# Shaping a minibinder against a tautomerase domain

A glutamate sits on one helix of the target, with small, nonpolar side chains along the next turns, and two arginines of the starting binder reach for its charge. The target is a 4-oxalocrotonate tautomerase domain-containing protein from Bdellovibrionota, and the design is an 81-residue minibinder.

Target: MPILHVRGLPQKYPGRIQTALTETCVAIAALYGCKPEHVWATWEDLKPGHYVEGHNSASTQPQETHPPIAQLICFEGRTSEEIEKLLQAAAKALSSGLGIPGNIFITFTEAKSGQVVAGDGILRKK

Starting binder: SANLLTDEEFRAKRDRLYELLEQRGGANAAEYVLTIVEARGRFNELQELLAENPGALPEVERQIRRVAARLDQLERAIAAQ

Co-folded model of the target and the binder:
Amino acid sequence: MPILHVRGLPQKYPGRIQTALTETCVAIAALYGCKPEHVWATWEDLKPGHYVEGHNSASTQPQETHPPIAQLICFEGRTSEEIEKLLQAAAKALSSGLGIPGNIFITFTEAKSGQVVAGDGILRKK
Amino acid sequence: SANLLTDEEFRAKRDRLYELLEQRGGANAAEYVLTIVEARGRFNELQELLAENPGALPEVERQIRRVAARLDQLERAIAAQ
């Protein structure tokens, strides 16, 4: 059930976003142990100027600053090692696919048993 | 050139590798996934270099062939485990 939500400034090559997301879903699925169709990823464009690094705003995606900010949500119960590998693979696939290798910020969030209703409308429990 | 790995061909090799990983599993699966992801990044970088530097074409072409060979080696390694 991994869900990847990404927010970023307008990209120099907006057409790369879909491919970067699908490549990332496939990599996550391989490590998570599910079909790619069970990994969901979304992108939200931030308006120019609506992303600051301290005192510095930007209108379009810089090469080495203002990393797109992503959250990877998975069911609880994975080991720290598994989480590290998921984050590393997602970060590399996403940032490379966007053409800004290494320039990505991803956090991990666990969804607890009984706190997820999946796309089929079924409440997921351990 | 006519023998250079295209994006479509990279995707086909990638999908084959992930299919094999799903079938074989194993303790090395995460390492293989990271290797595939690294190869994609290198391939994308080489494609950009081709677009920006036509005069560097023979060296860039050689490096693209190395990416293709690396993917084929990886396929054999996964299949053999």
């Amino acid at each position: 059930m991994p869900i990847l939500h990404v927010r970023g400034l307008p990209q120099k090559y907006p057409g790369r976003i879909q491919t970067a997301l699908t490549e990332t879903c496939v990599a996550i699925a391989a490590l998570y142990g599910c079909k790619p169709e069970h990994v969901w990823a979304t992108w939200e464009d931030l308006k120019p100027g609506h992303y600051v690094e301290g005192h510095n705003s930007a209108s379009t995606q810089p090469q080495e600053t203002h990393p797109p900010i992503a959250q990877l949500i998975c069911f609880e119960g994975r080991t720290s090692e598994e989480i590290e590998k998921l984050l590393q693979a997602a970060a590399k696939a996403l940032s490379s696919g966007l053409g800004i290798p290494g320039n990505i910020f991803i956090t991990f969030t666990e969804a607890k048993s009984g706190q997820v209703v999946a796309g089929d409308g079924i409440l997921r429990k351990k | 050139s006519a023998n250079l790995l295209t994006d479509e061909e990279f995707r086909a090799k990638r999908d084959r590798l992930y299919e094999l990983l799903e079938q074989r599993g194993g303790a090395n699966a995460a390492e293989y996934v990271l290797t595939i992801v690294e190869a994609r990044g290198r391939f994308n970088e080489l494609q950009e270099l081709l677009a920006e530097n036509p005069g560097a074409l023979p060296e860039v072409e050689r490096q693209i062939r190395r990416v293709a060979a690396r993917l084929d080696q990886l396929e054999r390694a996964i299949a053999a485990q």

All structures here are predicted, and every verdict on binding is computed from them, not measured.

The glutamate is target E23, paired with binder R14 on helix 1 and R40 on helix 2. Nearby, binder Y18, V33, L34 and V37 cover a largely nonpolar surface across two target helices. Each step mutates the current lead, the best design so far.

## Step 1: V37->D

The predicted outcome of V37->D is a large loss of binding. Valine rests against target K92 and A93, whereas the aspartate variant cannot be placed reliably. Burying a carboxylate probably costs more than the nearby lysine can repay.

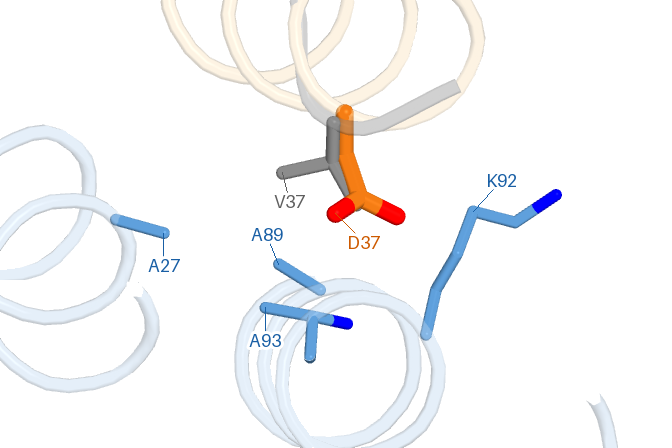
V37->D overlaid on the earlier pose, with the old side chain gray, the new one orange, and target A27, A89, K92 and A93 blue. Only one of the repeated predictions is pictured each time, with dashes for its possible hydrogen bonds; a bond that most other predictions lack is treated as absent in the text.

## Step 2: E38->Q

In modelled binding, the E38->Q variant is essentially unchanged. Glutamine gives up the salt bridge from helix 2 to target K92 but still lies against that lysine, suggesting that the charge pair adds little.

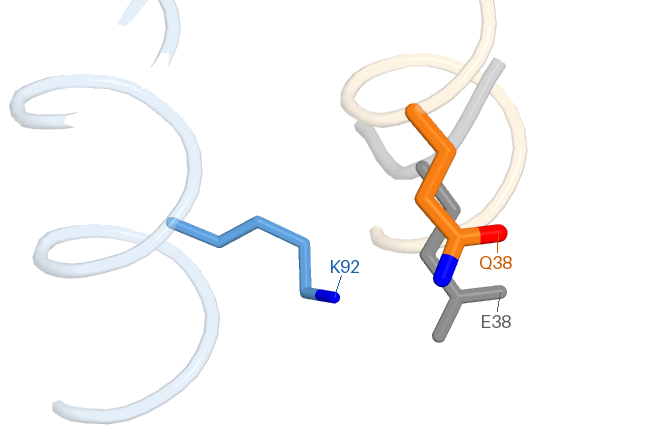
E38->Q beside target K92.

## Step 3: V37->W

Set against the current lead, V37->W is predicted to bind far more weakly. The valine's fit against target K92 and A93 gives way to an uncertain pose, plausibly because an indole is too large for the space.

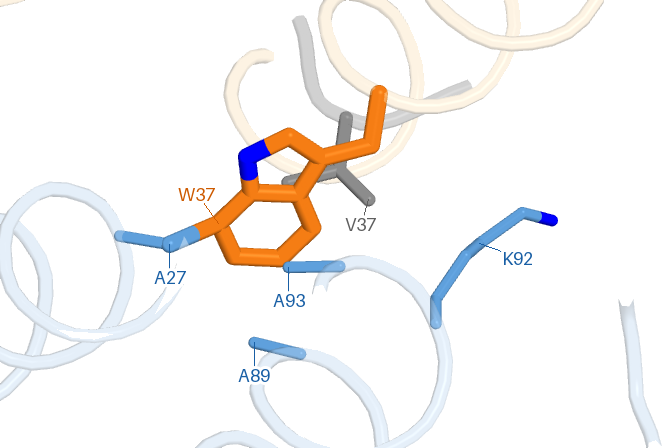
V37->W with target A27, A89, K92 and A93.

## Step 4: R40->V

The computed outcome of R40->V is no real change. Arginine's salt bridge and packing with target E23 disappear, and valine finds no lasting partner. Binder R14 may be enough to satisfy the glutamate.

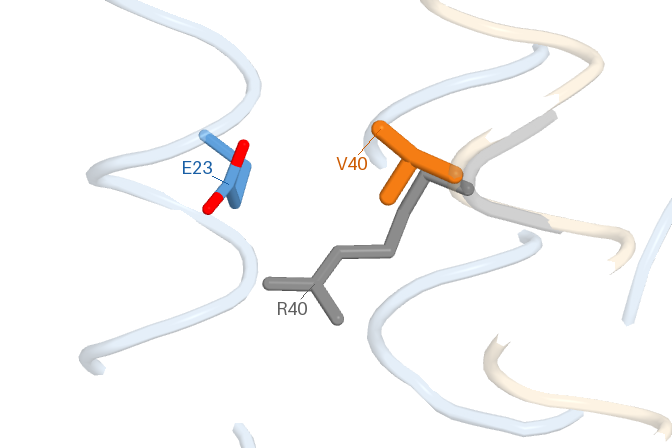
R40->V near target E23.

## Step 5: A2->S

Predicted binding stays about level with A2->S. Neither side chain at this loop position makes a consistent contact with the target.

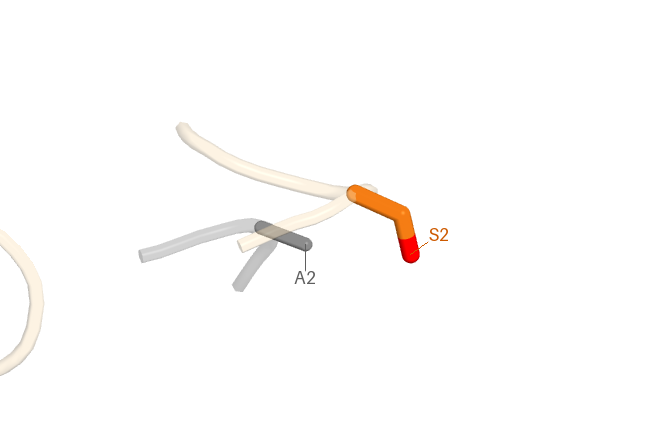
A2->S, with no target residue close enough to draw.

## Step 6: A56->E

Compared with the current lead, A56->E is modelled as an equivalent binder. This loop position stays off the interface, and added packing between binder E48 and target R16 brings no evident benefit.

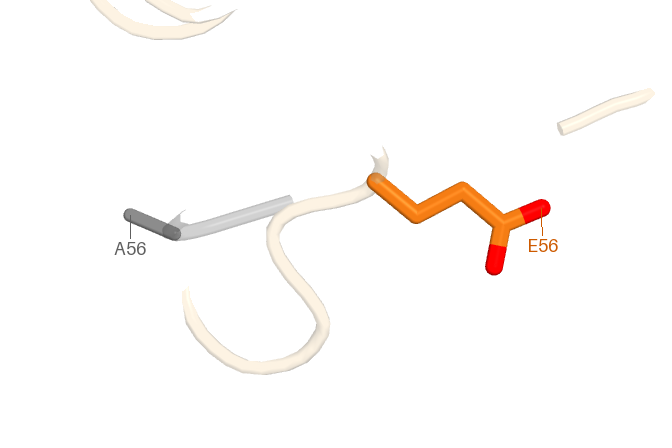
A56->E, with the old binder overlaid on the new pose and no target residue in range.

## Step 7: A30->G

The expected effect of binder A30->G on binding is negligible. Alanine on helix 2 leans on target K85, while glycine only grazes target L31, so the methyl group seems dispensable. The starting design remains the current lead.

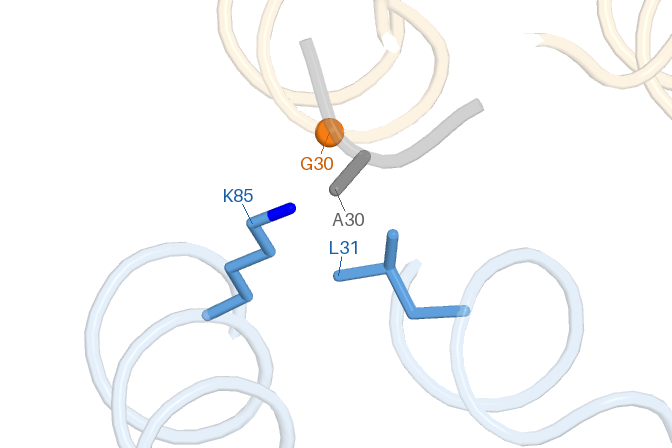
Binder A30->G with target L31 and K85.

## Step 8: A51->E

In predicted binding, the A51->E variant is improved. Alanine at this helix 2 position has no stable partner, and glutamate just brushes target Y13. More happens nearby: binder N44 and E48 settle against target R16, and binder E52 forms a salt bridge with target K12. The benefit may therefore be indirect, with a more acidic stretch of helix drawn toward a basic patch. E51 is carried forward.

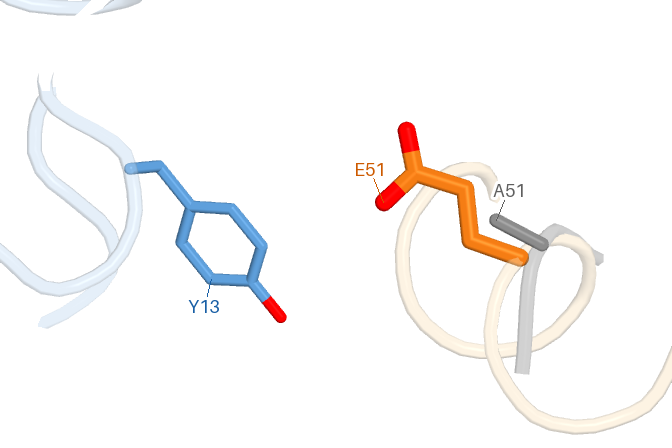
A51->E near target Y13, with the old binder overlaid on the new pose.

## Step 9: Y18->W

Set against the current lead, Y18->W is predicted to be a much stronger binder. Tyrosine on helix 1 covers target V26, A27 and A30; tryptophan instead covers target T22, E23 and V26. Binder N44 gains a hydrogen bond to the backbone of target S96, and binder E51 now packs and hydrogen-bonds with target Y13. These gains apparently outweigh the contacts lost between binder A30 and target K85, and between binder V33 and target L31. W18 joins the current lead.

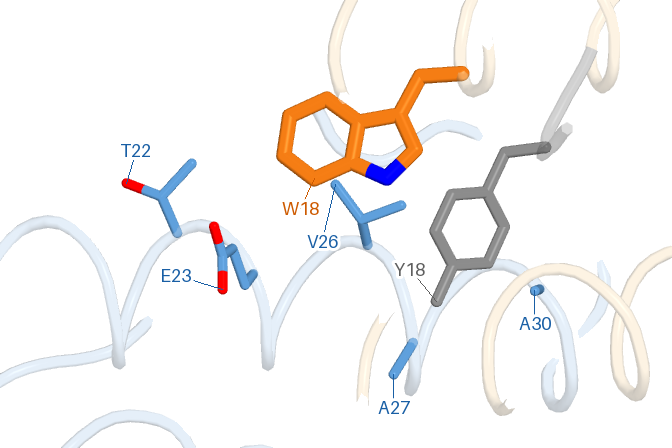
Y18->W with target T22, E23, V26, A27 and A30.

## Step 10: V37->N

The computed outcome of V37->N is a large loss of binding. No dependable pose replaces the one with valine against target K92 and A93. Asparagine is similar in size, so the likelier difficulty is accommodating a polar amide in this particular arrangement of the interface.

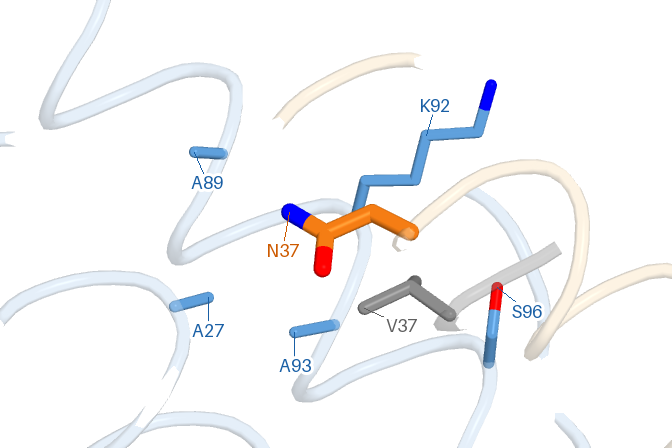
V37->N with target A27, A89, K92, A93 and S96.

## Step 11: R40->Q, E48->I and E51->L

Modelled binding is about unchanged with R40->Q, E48->I and E51->L, all on helix 2. Q40 replaces the salt bridge to target E23 with a hydrogen bond. I48 loses the charge pair with target R16 but still lies against target Y13 and R16, adding G99. L51 touches target Y13 without the former hydrogen bond.

The pose also shifts. Binder R14 leaves target E23, binder W18 trades target T22 for A27 and A30, and binder A30 regains target K85. Gains and losses may cancel, and the mutations are not kept.

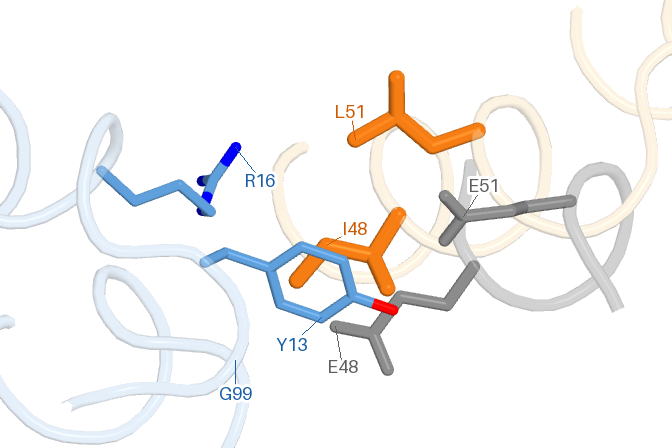
E48->I and E51->L with target Y13, R16 and G99.

## Step 12: W18->L, E38->Y and G41->K

Relative to the current lead, the variant with W18->L, E38->Y and G41->K is predicted to bind far more weakly. Beforehand, W18 covers target T22, E23 and V26, E38 pairs with target K92, and G41 on helix 2 skims target S96. Afterward, the binder has no trustworthy placement. Lost aromatic surface or added bulk could be responsible, but the effects cannot be separated.

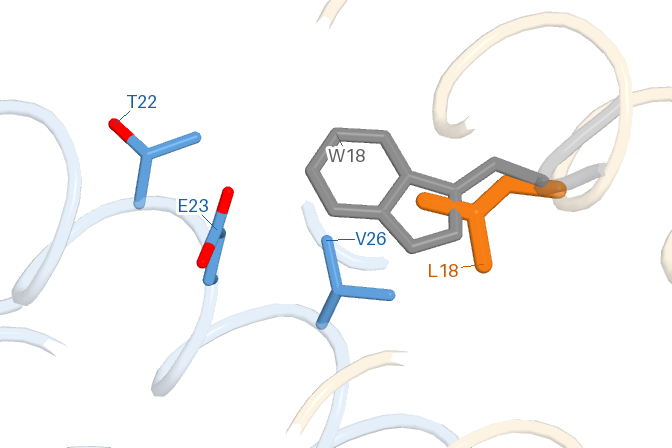
W18->L overlaid on the earlier pose, with target T22, E23 and V26.

## Step 13: A30->L

The predicted outcome of binder A30->L is a steep drop in binding. Leucine keeps alanine's contact with target L31 and adds K85, but binder W18, L34 and E51 lose their packing against target T22, A89 and Y13, respectively. In this background, the larger side chain may lever other parts of the interface out of place.

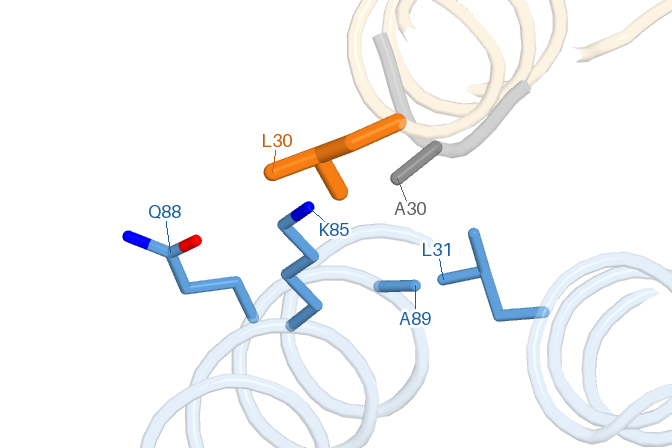
Binder A30->L with target L31, K85, Q88 and A89, the old binder overlaid on the new pose.

## Step 14: G41->N

In computed binding, the G41->N variant is severely impaired. Glycine lightly touches target S96, and with asparagine the pose becomes uncertain. The helices probably pass too closely here for such a side chain, which would also fit the lysine in step 12.

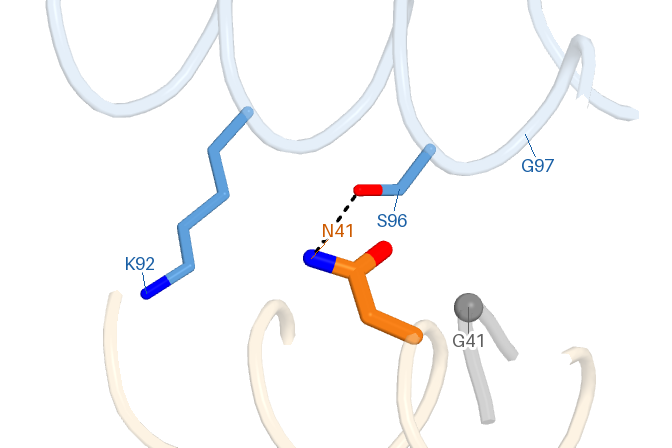
G41->N with target K92, S96 and G97.

## Step 15: R14->L

Against the current lead, R14->L is modelled as a weaker binder. Arginine packs and pairs with target E23, which leucine hardly reaches. Binder W18 slides from target T22 and E23 toward A27, and binder L34 leaves target A89. New contacts from binder L21 to target A30 and binder V33 to target L31 do not appear to compensate. The salt bridge may help position helix 1, although step 11 loses it without net cost amid other changes.

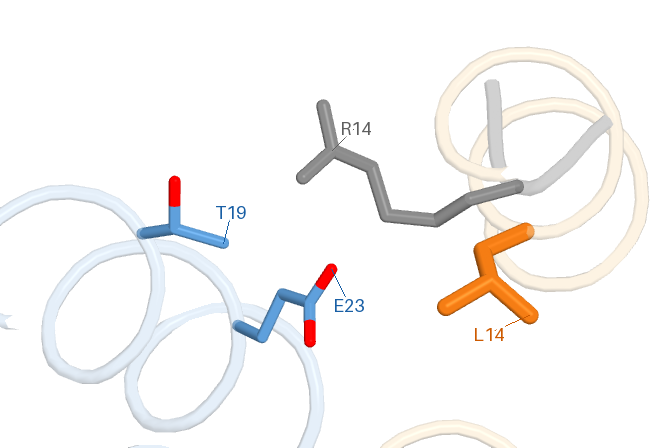
R14->L with target T19 and E23.

## Step 16: W18->Y, A30->L and V37->N

The predicted outcome of combining W18->Y, A30->L and V37->N is an improvement in binding. Tyrosine returns to target V26, A27 and A30, giving up tryptophan's contacts with T22 and E23. Binder L30 lies against target K85 and Q88, whereas alanine met L31, and N37 takes valine's place against target K92 and A93.

Elsewhere, binder V33 regains target L31, and binder L34 moves from target A89 to K92. Binder E38 keeps only its salt bridge to that lysine, and binder N44 loses its hydrogen bond to target S96.

A30->L and V37->N are each very damaging alone in the W18 background, and W18->Y undoes a large predicted gain, so the effects are not additive. Perhaps tyrosine lets the helices sit in a way that accommodates the other two, but no single mutation can be credited. All three are carried forward.

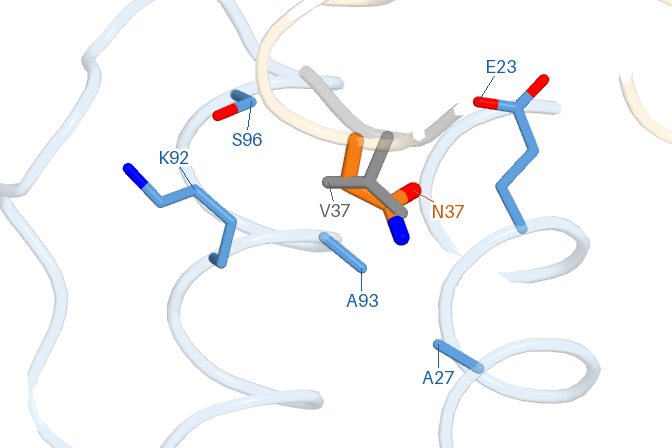
V37->N with target E23, A27, K92, A93 and S96.

## Step 17: R14->Y, L34->E and E38->Q

Modelled binding is greatly impaired by R14->Y, L34->E and E38->Q. In the current lead, R14 pairs with target E23, while L34 and E38 meet target K92; the variant has no convincing pose. It removes two salt-bridge partners and puts a charge at a nonpolar position on helix 2. E38->Q is neutral in step 2, which casts suspicion on the other two, though the background differs.

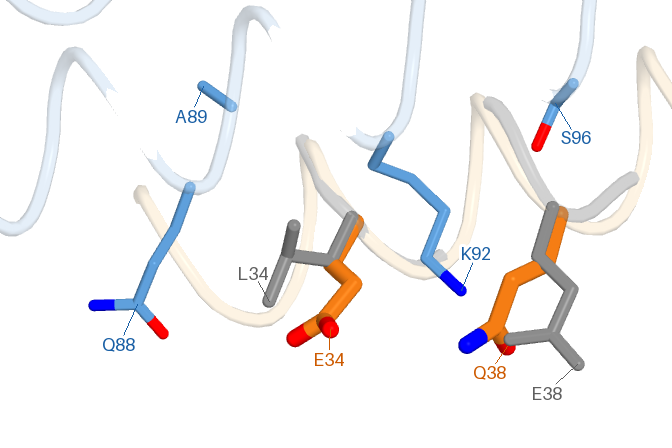
E38->Q and L34->E overlaid on the earlier pose, with target Q88, A89, K92 and S96.

## The resulting design

The best design comes from step 16. It differs from the start by A30->L, V37->N and A51->E, and is predicted to bind far better, with a confidently modelled interface.

Final binder: SANLLTDEEFRAKRDRLYELLEQRGGANALEYVLTINEARGRFNELQELLEENPGALPEVERQIRRVAARLDQLERAIAAQ

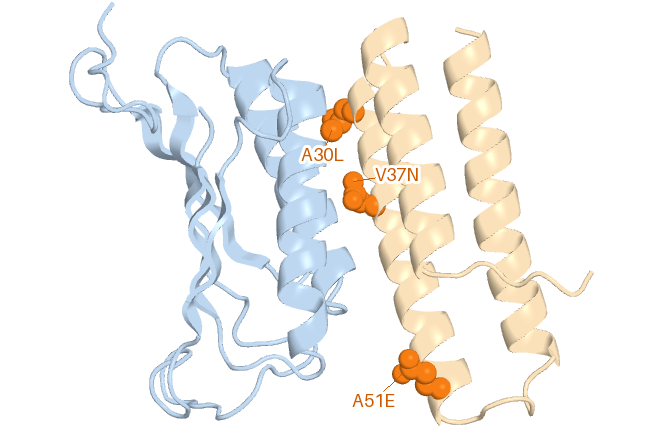
The final complex, with the target pale blue, the binder pale orange and side chains that differ from the start as orange spheres.

## What this target wants from a binder

On binder helix 1, the predictions favor arginine at 14 to pair with target E23, and an aromatic ring at 18 over target V26. On helix 2, nonpolar V33 and L34 pack against the target's helices. Farther along, binder N44 and E48 engage target R16, with N44 also hydrogen-bonding to the backbone of target G97. Glutamate at binder position 51 is favored over alanine, perhaps indirectly. The salt bridges from binder E38 and R40 appear individually dispensable.

Binder positions 18, 30 and 37 are best chosen together. Tryptophan, alanine and valine form one favored set, and tyrosine, leucine and asparagine a better one. The predictions argue against aspartate or a bulky ring at 37, against replacing the glycine at 41 with a sizeable side chain, and against assuming that a mutation behaves in combination as it does alone.